Biochemist: The target is a winged-helix domain-containing protein from Priestia flexa.

Target sequence: MDELILLKGIYALTRQGVTPSRKRLVEFAEASHTPLSEQQVRHRLEMLEEKGLVMKQKGRGGTKLTRKGYVAAEKLKLSLS

Starting binder: DNPRLSRVLSALILFLDLFGDETTAVKSIRAIAKRYGISTAEVVSRMRKKVPDDPKMQAMLDRIAKRLQ

Folding the sequences together gives this model.
Amino acid sequence: MDELILLKGIYALTRQGVTPSRKRLVEFAEASHTPLSEQQVRHRLEMLEEKGLVMKQKGRGGTKLTRKGYVAAEKLKLSLS
Amino acid sequence: DNPRLSRVLSALILFLDLFGDETTAVKSIRAIAKRYGISTAEVVSRMRKKVPDDPKMQAMLDRIAKRLQ
Repeated sequence: MDELILLKGIYALTRQGVTPSRKRLVEFAEASHTPLSEQQVRHRLEMLEEKGLVMKQKGRGGTKLTRKGYVAAEKLKLSLS
Repeated sequence: DNPRLSRVLSALILFLDLFGDETTAVKSIRAIAKRYGISTAEVVSRMRKKVPDDPKMQAMLDRIAKRLQ
């Protein structure tokens, strides 16, 4: 599911101390065998925001996980190990 | 050198390191090889060079390389 790949991408980039920009999320989605355009990434991020899993940061700060989003991403990591 | 390819491979390494999904990685490597016009063996070789001192990742790449044969 495209939203889960983006949630994983935001989680992974955040752990590396790297801003989860749309460009970086496009590259992560391609690497994860779920290629998405920048427009598709934007749409999926809006859906994640509506679900309370992410929020937009002011300026060019990219996308941030909420506490609910961080919990969901941790569960995804554990379910794949 | 292709800077996008390098960034995509770094992203794949990060994906593998955190989520360990080798089956998806096999599919990704095939798609990357096709998109960038190189062999799957070359894709794996470039990934190995990015993580020369990571034996866990090298073991994952060994398993992946066997599955690509």

Structural biologist: Every structure and binding outcome here is computed rather than measured.

Biochemist: The first trial is K27T. Would it improve on the starting binder, our reference?

Structural biologist: No, it is a large predicted setback. K27, in the binder's second helix, packs against target H33. Threonine still touches H33, but binder T24 loses contact with target S32. The shorter, branched side chain may support this patch less well.

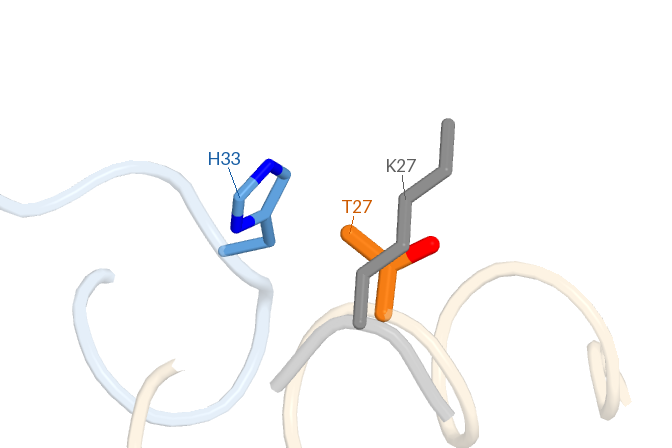
K27T beside target H33, with the old side chain in gray, the new one in orange and the target in blue. Here and below, any dashes link polar atoms that lie close in one sampled model; the text goes by what most predictions agree on, which may be fewer bonds.

Biochemist: Does R4H with K27N strengthen the binder's predicted hold?

Structural biologist: No, predicted binding gets much weaker, and the complex has no reliable arrangement. In the reference, R4 in the first helix forms a salt bridge with target E30. Histidine is shorter and mostly neutral, while asparagine again shortens position 27. Either could be responsible.

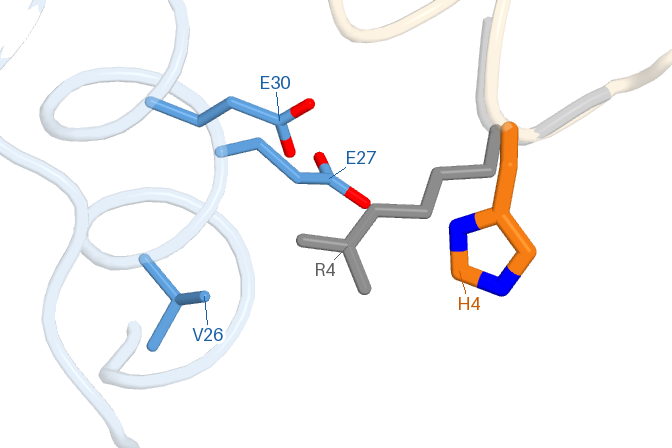
R4H, overlaid on the reference pose, near target V26, E27 and E30.

Biochemist: Would L18I with R67Q be expected to bind less well than the reference?

Structural biologist: No, better binding is expected, and this becomes the reference. In the first helix, L18 rests on target A12, whereas isoleucine also reaches Y11 and R15. Binder L14 picks up target L13 too. Position 67, in the fourth helix, makes no consistent contact either way. A better fit at 18 is plausible, though the changes are not separated.

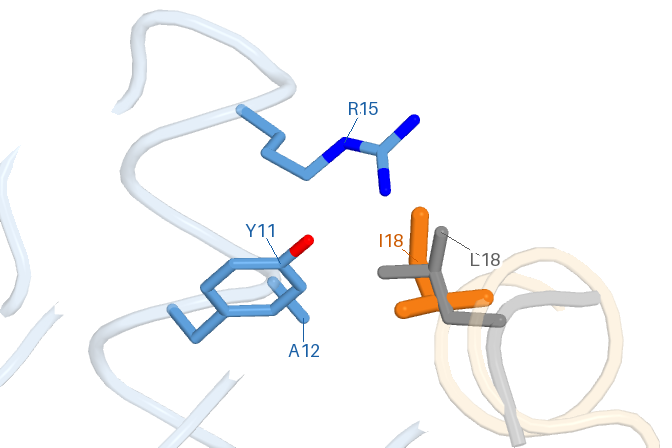
L18I with target Y11, A12 and R15.

Biochemist: Is the I18R and F19Y variant predicted to be a stronger binder?

Structural biologist: No, it is predicted to bind about as well, so the reference stays. Arginine keeps isoleucine's packing partners but brings positive charge near target R15 and K77. Next door, F19 packs on target K8, Y11 and K77; tyrosine keeps only K8, adding a hydrogen bond to its backbone. Gains and losses may cancel.

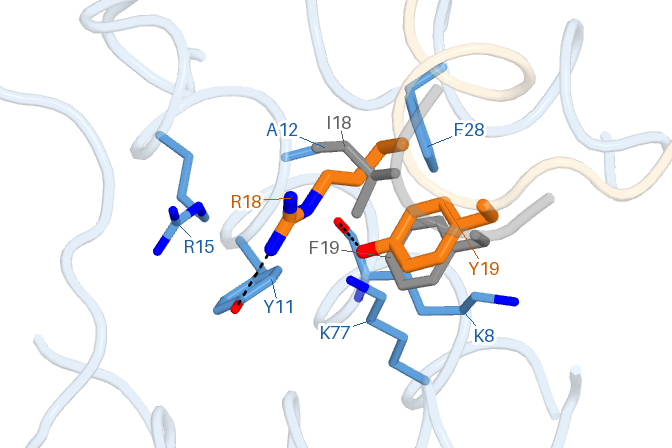
I18R and F19Y among target K8, Y11, A12, R15 and K77.

Biochemist: Does F19M compromise recognition of the target?

Structural biologist: Yes, severely, in the prediction, and the binder cannot be placed with confidence. Methionine is hydrophobic but flexible and lacks a flat face. I infer that target Y11 and the hydrocarbon stems of K8 and K77 suit an aromatic ring, which tyrosine also supplies.

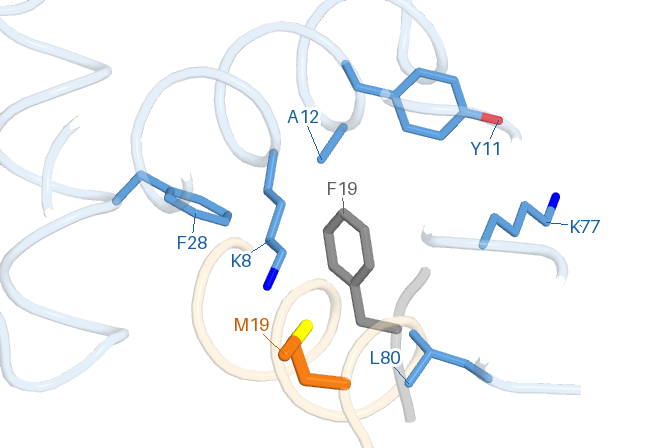
F19M near target K8, Y11, K77 and L80.

Biochemist: Would swapping the reference for the R35K variant be an improvement?

Structural biologist: Yes, a predicted improvement, and we carry it forward. At this second-helix position, both arginine and lysine pack against target E30 and form a salt bridge with it. The contacts do not explain the gain.

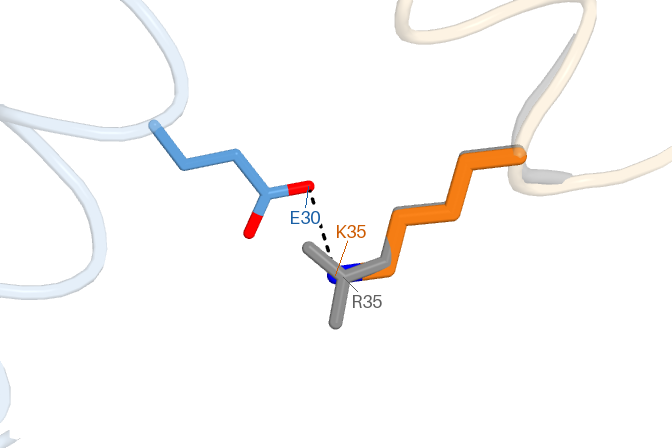
R35K beside target E30.

Biochemist: Does T23D strengthen the modelled hold on the target?

Structural biologist: No, predicted binding stays roughly where it was, and we keep threonine. Neither residue at this second-helix position touches the target consistently, which may be why the added charge matters little.

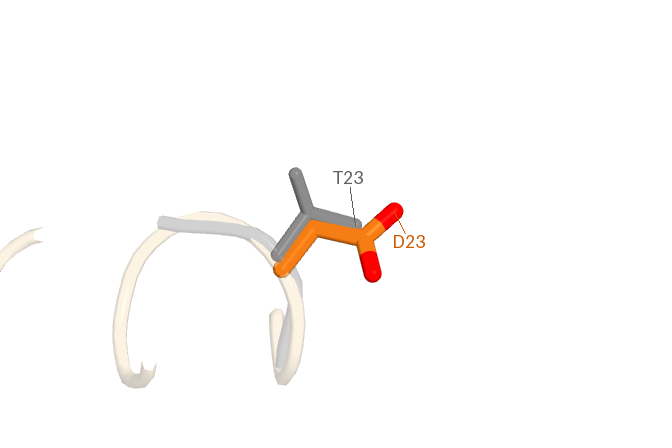
T23D, with no target residue close enough to be drawn.

Biochemist: Would L14V with I18L be expected to bind less well than the reference?

Structural biologist: Yes, it is predicted to bind much more weakly. Binder L14, in the first helix, packs on target A12, L13 and Q16, and the shorter valine misses L13. Leucine at 18 loses target Y11, as does binder F19. These changes undo contacts that arrived with the L18I variant, though I cannot divide the blame.

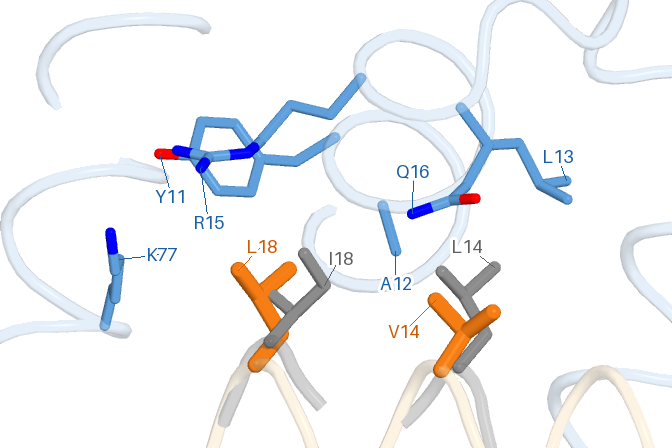
L14V and I18L with target Y11, A12, L13, R15 and Q16.

Biochemist: Is the I18Y and K27S variant predicted to be a stronger binder?

Structural biologist: No, it is predicted to be far weaker, with no dependable binding mode. Tyrosine may be awkward where isoleucine fits against target Y11, A12 and R15. But serine shortens the side chain facing target H33, and K27T alone is already costly, so tyrosine need not be at fault.

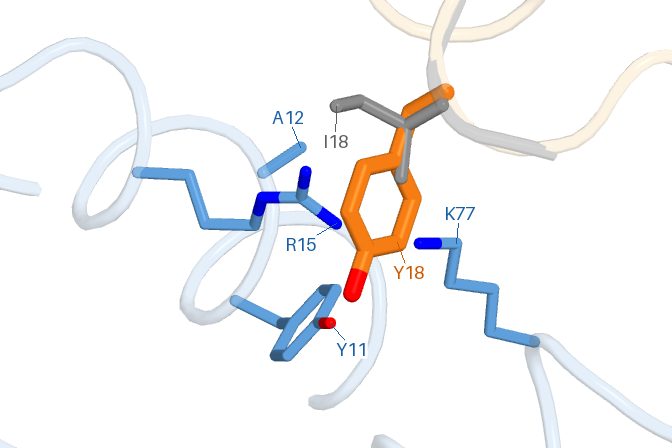
I18Y, overlaid on the reference pose, near target Y11, A12 and R15.

Biochemist: Does R7F with F15L compromise recognition?

Structural biologist: Yes, modelled recognition suffers badly. Both lie in the first helix. R7 forms a salt bridge with target E27, despite sitting near the positive K23; phenylalanine keeps only the packing on E27. Leucine at 15 retains target F28 and trades S32 for K8, while binder L14 loses target L13. I suspect the missing salt bridge, but this pair cannot establish that.

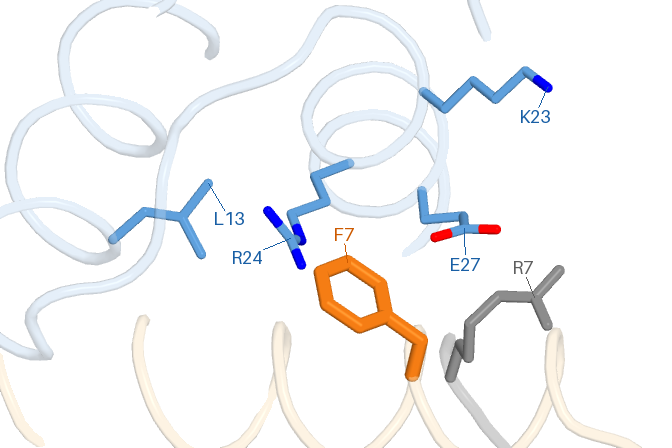
R7F among target L13, K23, R24 and E27.

Biochemist: Would the R7Y variant improve on the reference?

Structural biologist: No, it is a large predicted setback, and the docking becomes uncertain. Tyrosine can form hydrogen bonds but cannot replace arginine's charge opposite target E27. As a single change, it supports the inference that this position prefers a positive side chain to a ring.

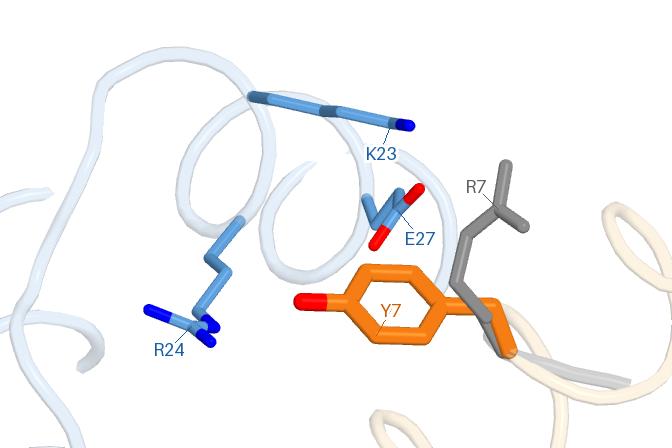
R7Y, overlaid on the reference pose, near target K23, R24 and E27.

Biochemist: Does L14A with D21P strengthen computed binding?

Structural biologist: No, computed binding gets much weaker. Alanine loses target L13 and only grazes A12 and Q16. In the binder's loop, D21 brushes target L80, and proline brushes S81 instead. Lost hydrophobic packing is a likely cause, although proline could also distort the loop.

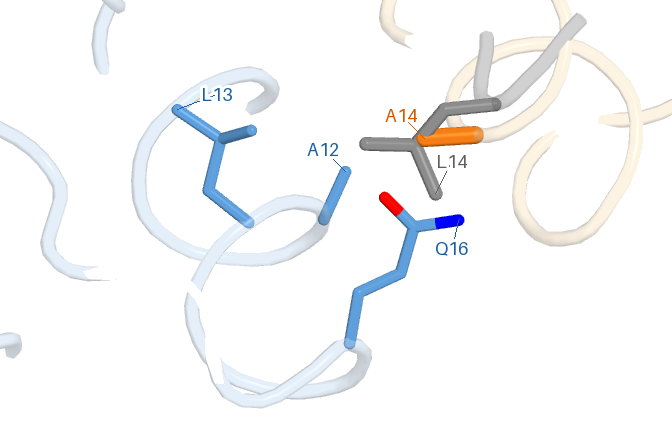
L14A with target A12, L13 and Q16.

Biochemist: Would D17E with F19L be expected to bind less well?

Structural biologist: Yes, it is expected to bind far less well, and no trustworthy complex emerges. D17, in the first helix, has no regular partner on the target. Leucine removes the ring that lies against target K8, Y11 and K77, so the resemblance to F19M makes it my main suspect.

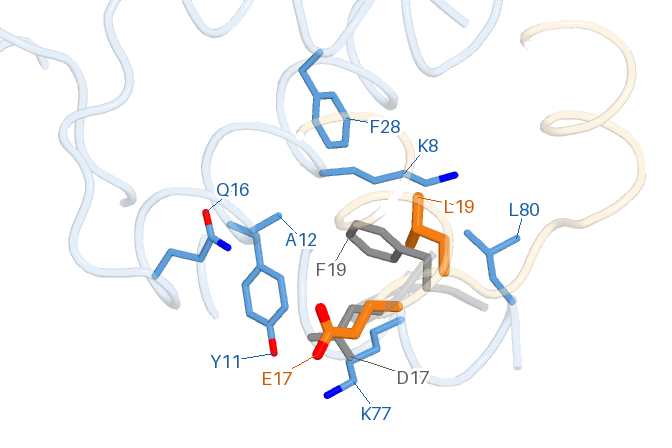
D17E and F19L near target K8, Y11, Q16 and K77.

Biochemist: Is the L12V and L14V variant predicted to be a stronger binder?

Structural biologist: No, it is predicted to be much weaker. Valine at 12, in the first helix, keeps leucine's contact with target A31, but valine at 14 again misses target L13. Binder V8 also loses target A31, K35 stops packing on target E30, and Y36 loses its hydrogen bond to E30. The smaller side chains may shift how the helices sit.

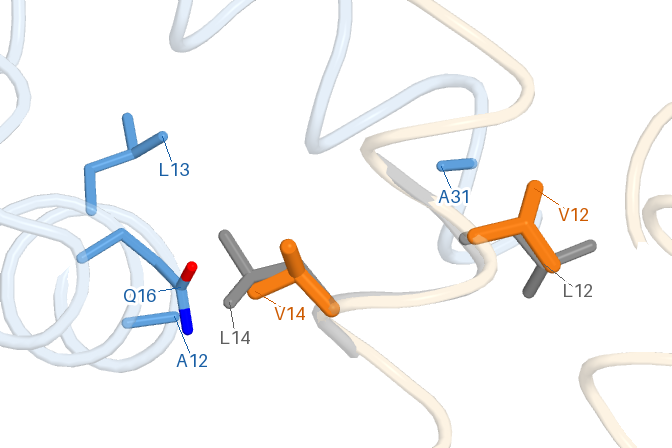
L12V and L14V with target A12, L13, Q16 and A31.

Biochemist: Does A11M with F15L compromise recognition?

Structural biologist: No, predicted recognition improves, and this is the new reference. In the first helix, A11 touches only target F28, while methionine extends to L13, R24 and E27 as well. Leucine at 15 keeps F28 but gives up S32, and binder L12 loses target A31. Methionine probably fills space that alanine leaves empty, and the smaller leucine may accommodate it, but neither is tested alone.

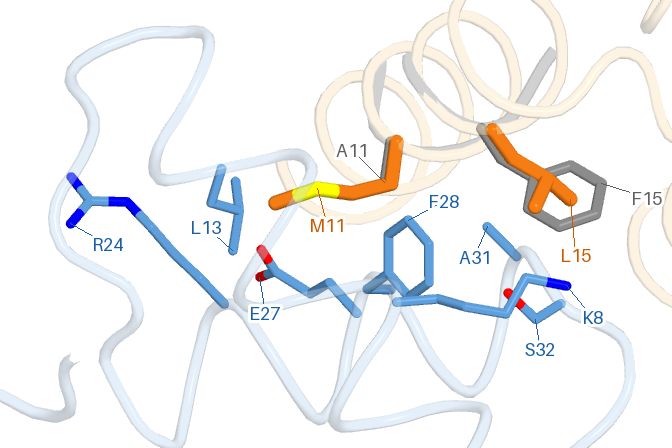
A11M and F15L among target L13, R24, E27, F28 and S32.

Biochemist: Would swapping in the M11K and L15F variant be an improvement?

Structural biologist: No, the prediction is a large setback, with the binder's position unresolved. Lysine would put a charge where methionine meets target L13, F28 and the positive R24. The restored phenylalanine, also facing F28, might crowd a long neighbor at 11.

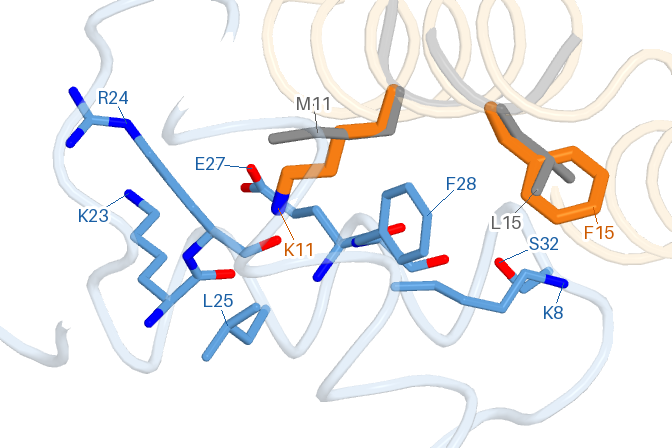
M11K and L15F, overlaid on the reference pose, near target R24, E27 and F28.

Biochemist: Does D17E with I18M strengthen the predicted hold?

Structural biologist: No, modelled binding stays about level, and neither is kept. Both acids at 17 merely skim target Q16. Methionine at 18 retains target A12 and R15 and exchanges Y11 for Q16, perhaps an even trade. Tolerance of D17E here also points toward F19L as the trouble in that earlier pair.

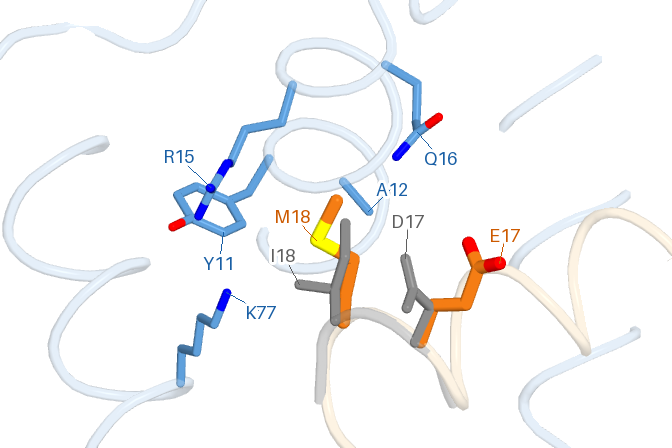
D17E and I18M with target Y11, A12, R15 and Q16.

Biochemist: Would V8H with F19I be expected to bind less well than the reference?

Structural biologist: Yes, its predicted binding is much weaker, with no convincing placement. V8, in the first helix, nestles against target E27, E30 and A31, where histidine is bulkier and more polar. Isoleucine removes the ring at 19, which in this reference also reaches target L80. Either change could be enough.

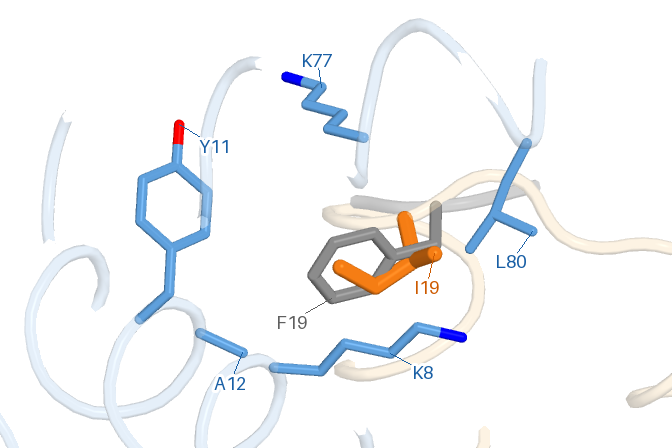
F19I near target K8, Y11, K77 and L80.

Biochemist: Is the D17K and S28Y variant predicted to be a stronger binder?

Structural biologist: No, it is predicted to be weaker. Lysine loses the faint contact with target Q16. S28, in the second helix, hydrogen-bonds to the backbone of target A31 and H33; tyrosine instead packs on S32 and H33. Binder A31 gains target H33 and binder Y36 adds packing on target E30, but binder V8 and T24 lose target E27 and S32, respectively. The new packing may not repay the lost hydrogen bonds, though D17K could contribute.

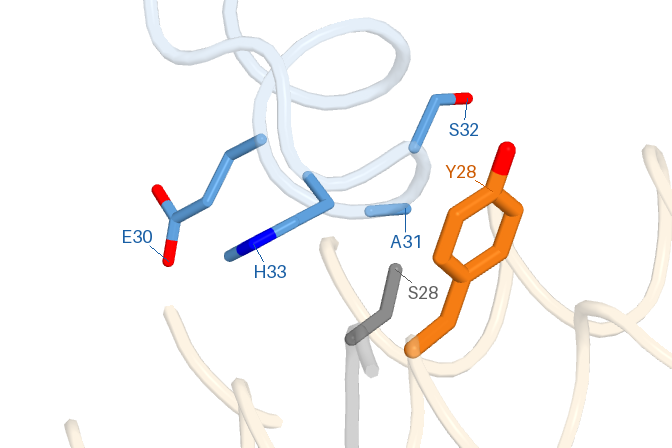
S28Y with target E30, A31, S32 and H33.

Biochemist: Which design comes out best overall?

Structural biologist: The one carrying A11M, F15L, L18I, R35K and R67Q. It is predicted to bind far better than the starting binder, with a confidently modelled interface.

Final binder: DNPRLSRVLSMLILLLDIFGDETTAVKSIRAIAKKYGISTAEVVSRMRKKVPDDPKMQAMLDRIAKQLQ

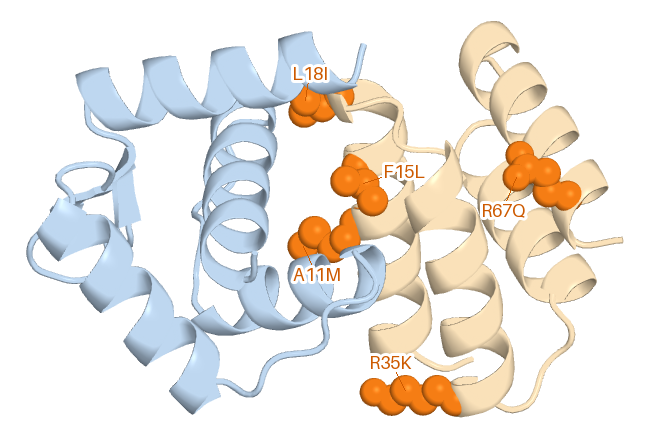
The final complex, with the target in pale blue, the binder in pale orange and side chains that differ from the start as orange spheres.

Biochemist: What does this target want from a binder?

Structural biologist: The predictions favor a hydrophobic face on the binder's first helix. That means methionine at 11 with leucine at 15 against target F28, leucine at 14 reaching target L13, and an aromatic ring at 19 by target K8 and Y11. Isoleucine suits 18, although variants with methionine or arginine there perform comparably.

Around that face, they favor positive residues toward the target's acids: binder R7 opposite E27, and binder R4 and K35 opposite E30. Binder V8 packs beside those acids, and Y36 hydrogen-bonds to E30. At target H33, the favored arrangement has binder K27 packing against it and a small S28 bonding to the backbone.

The clearest things to avoid are losing the ring at 19, replacing R7 with an aromatic residue and shortening K27. Shrinking L14, putting lysine at 11 and enlarging V8 or S28 also look unfavorable, though that evidence comes only from paired changes.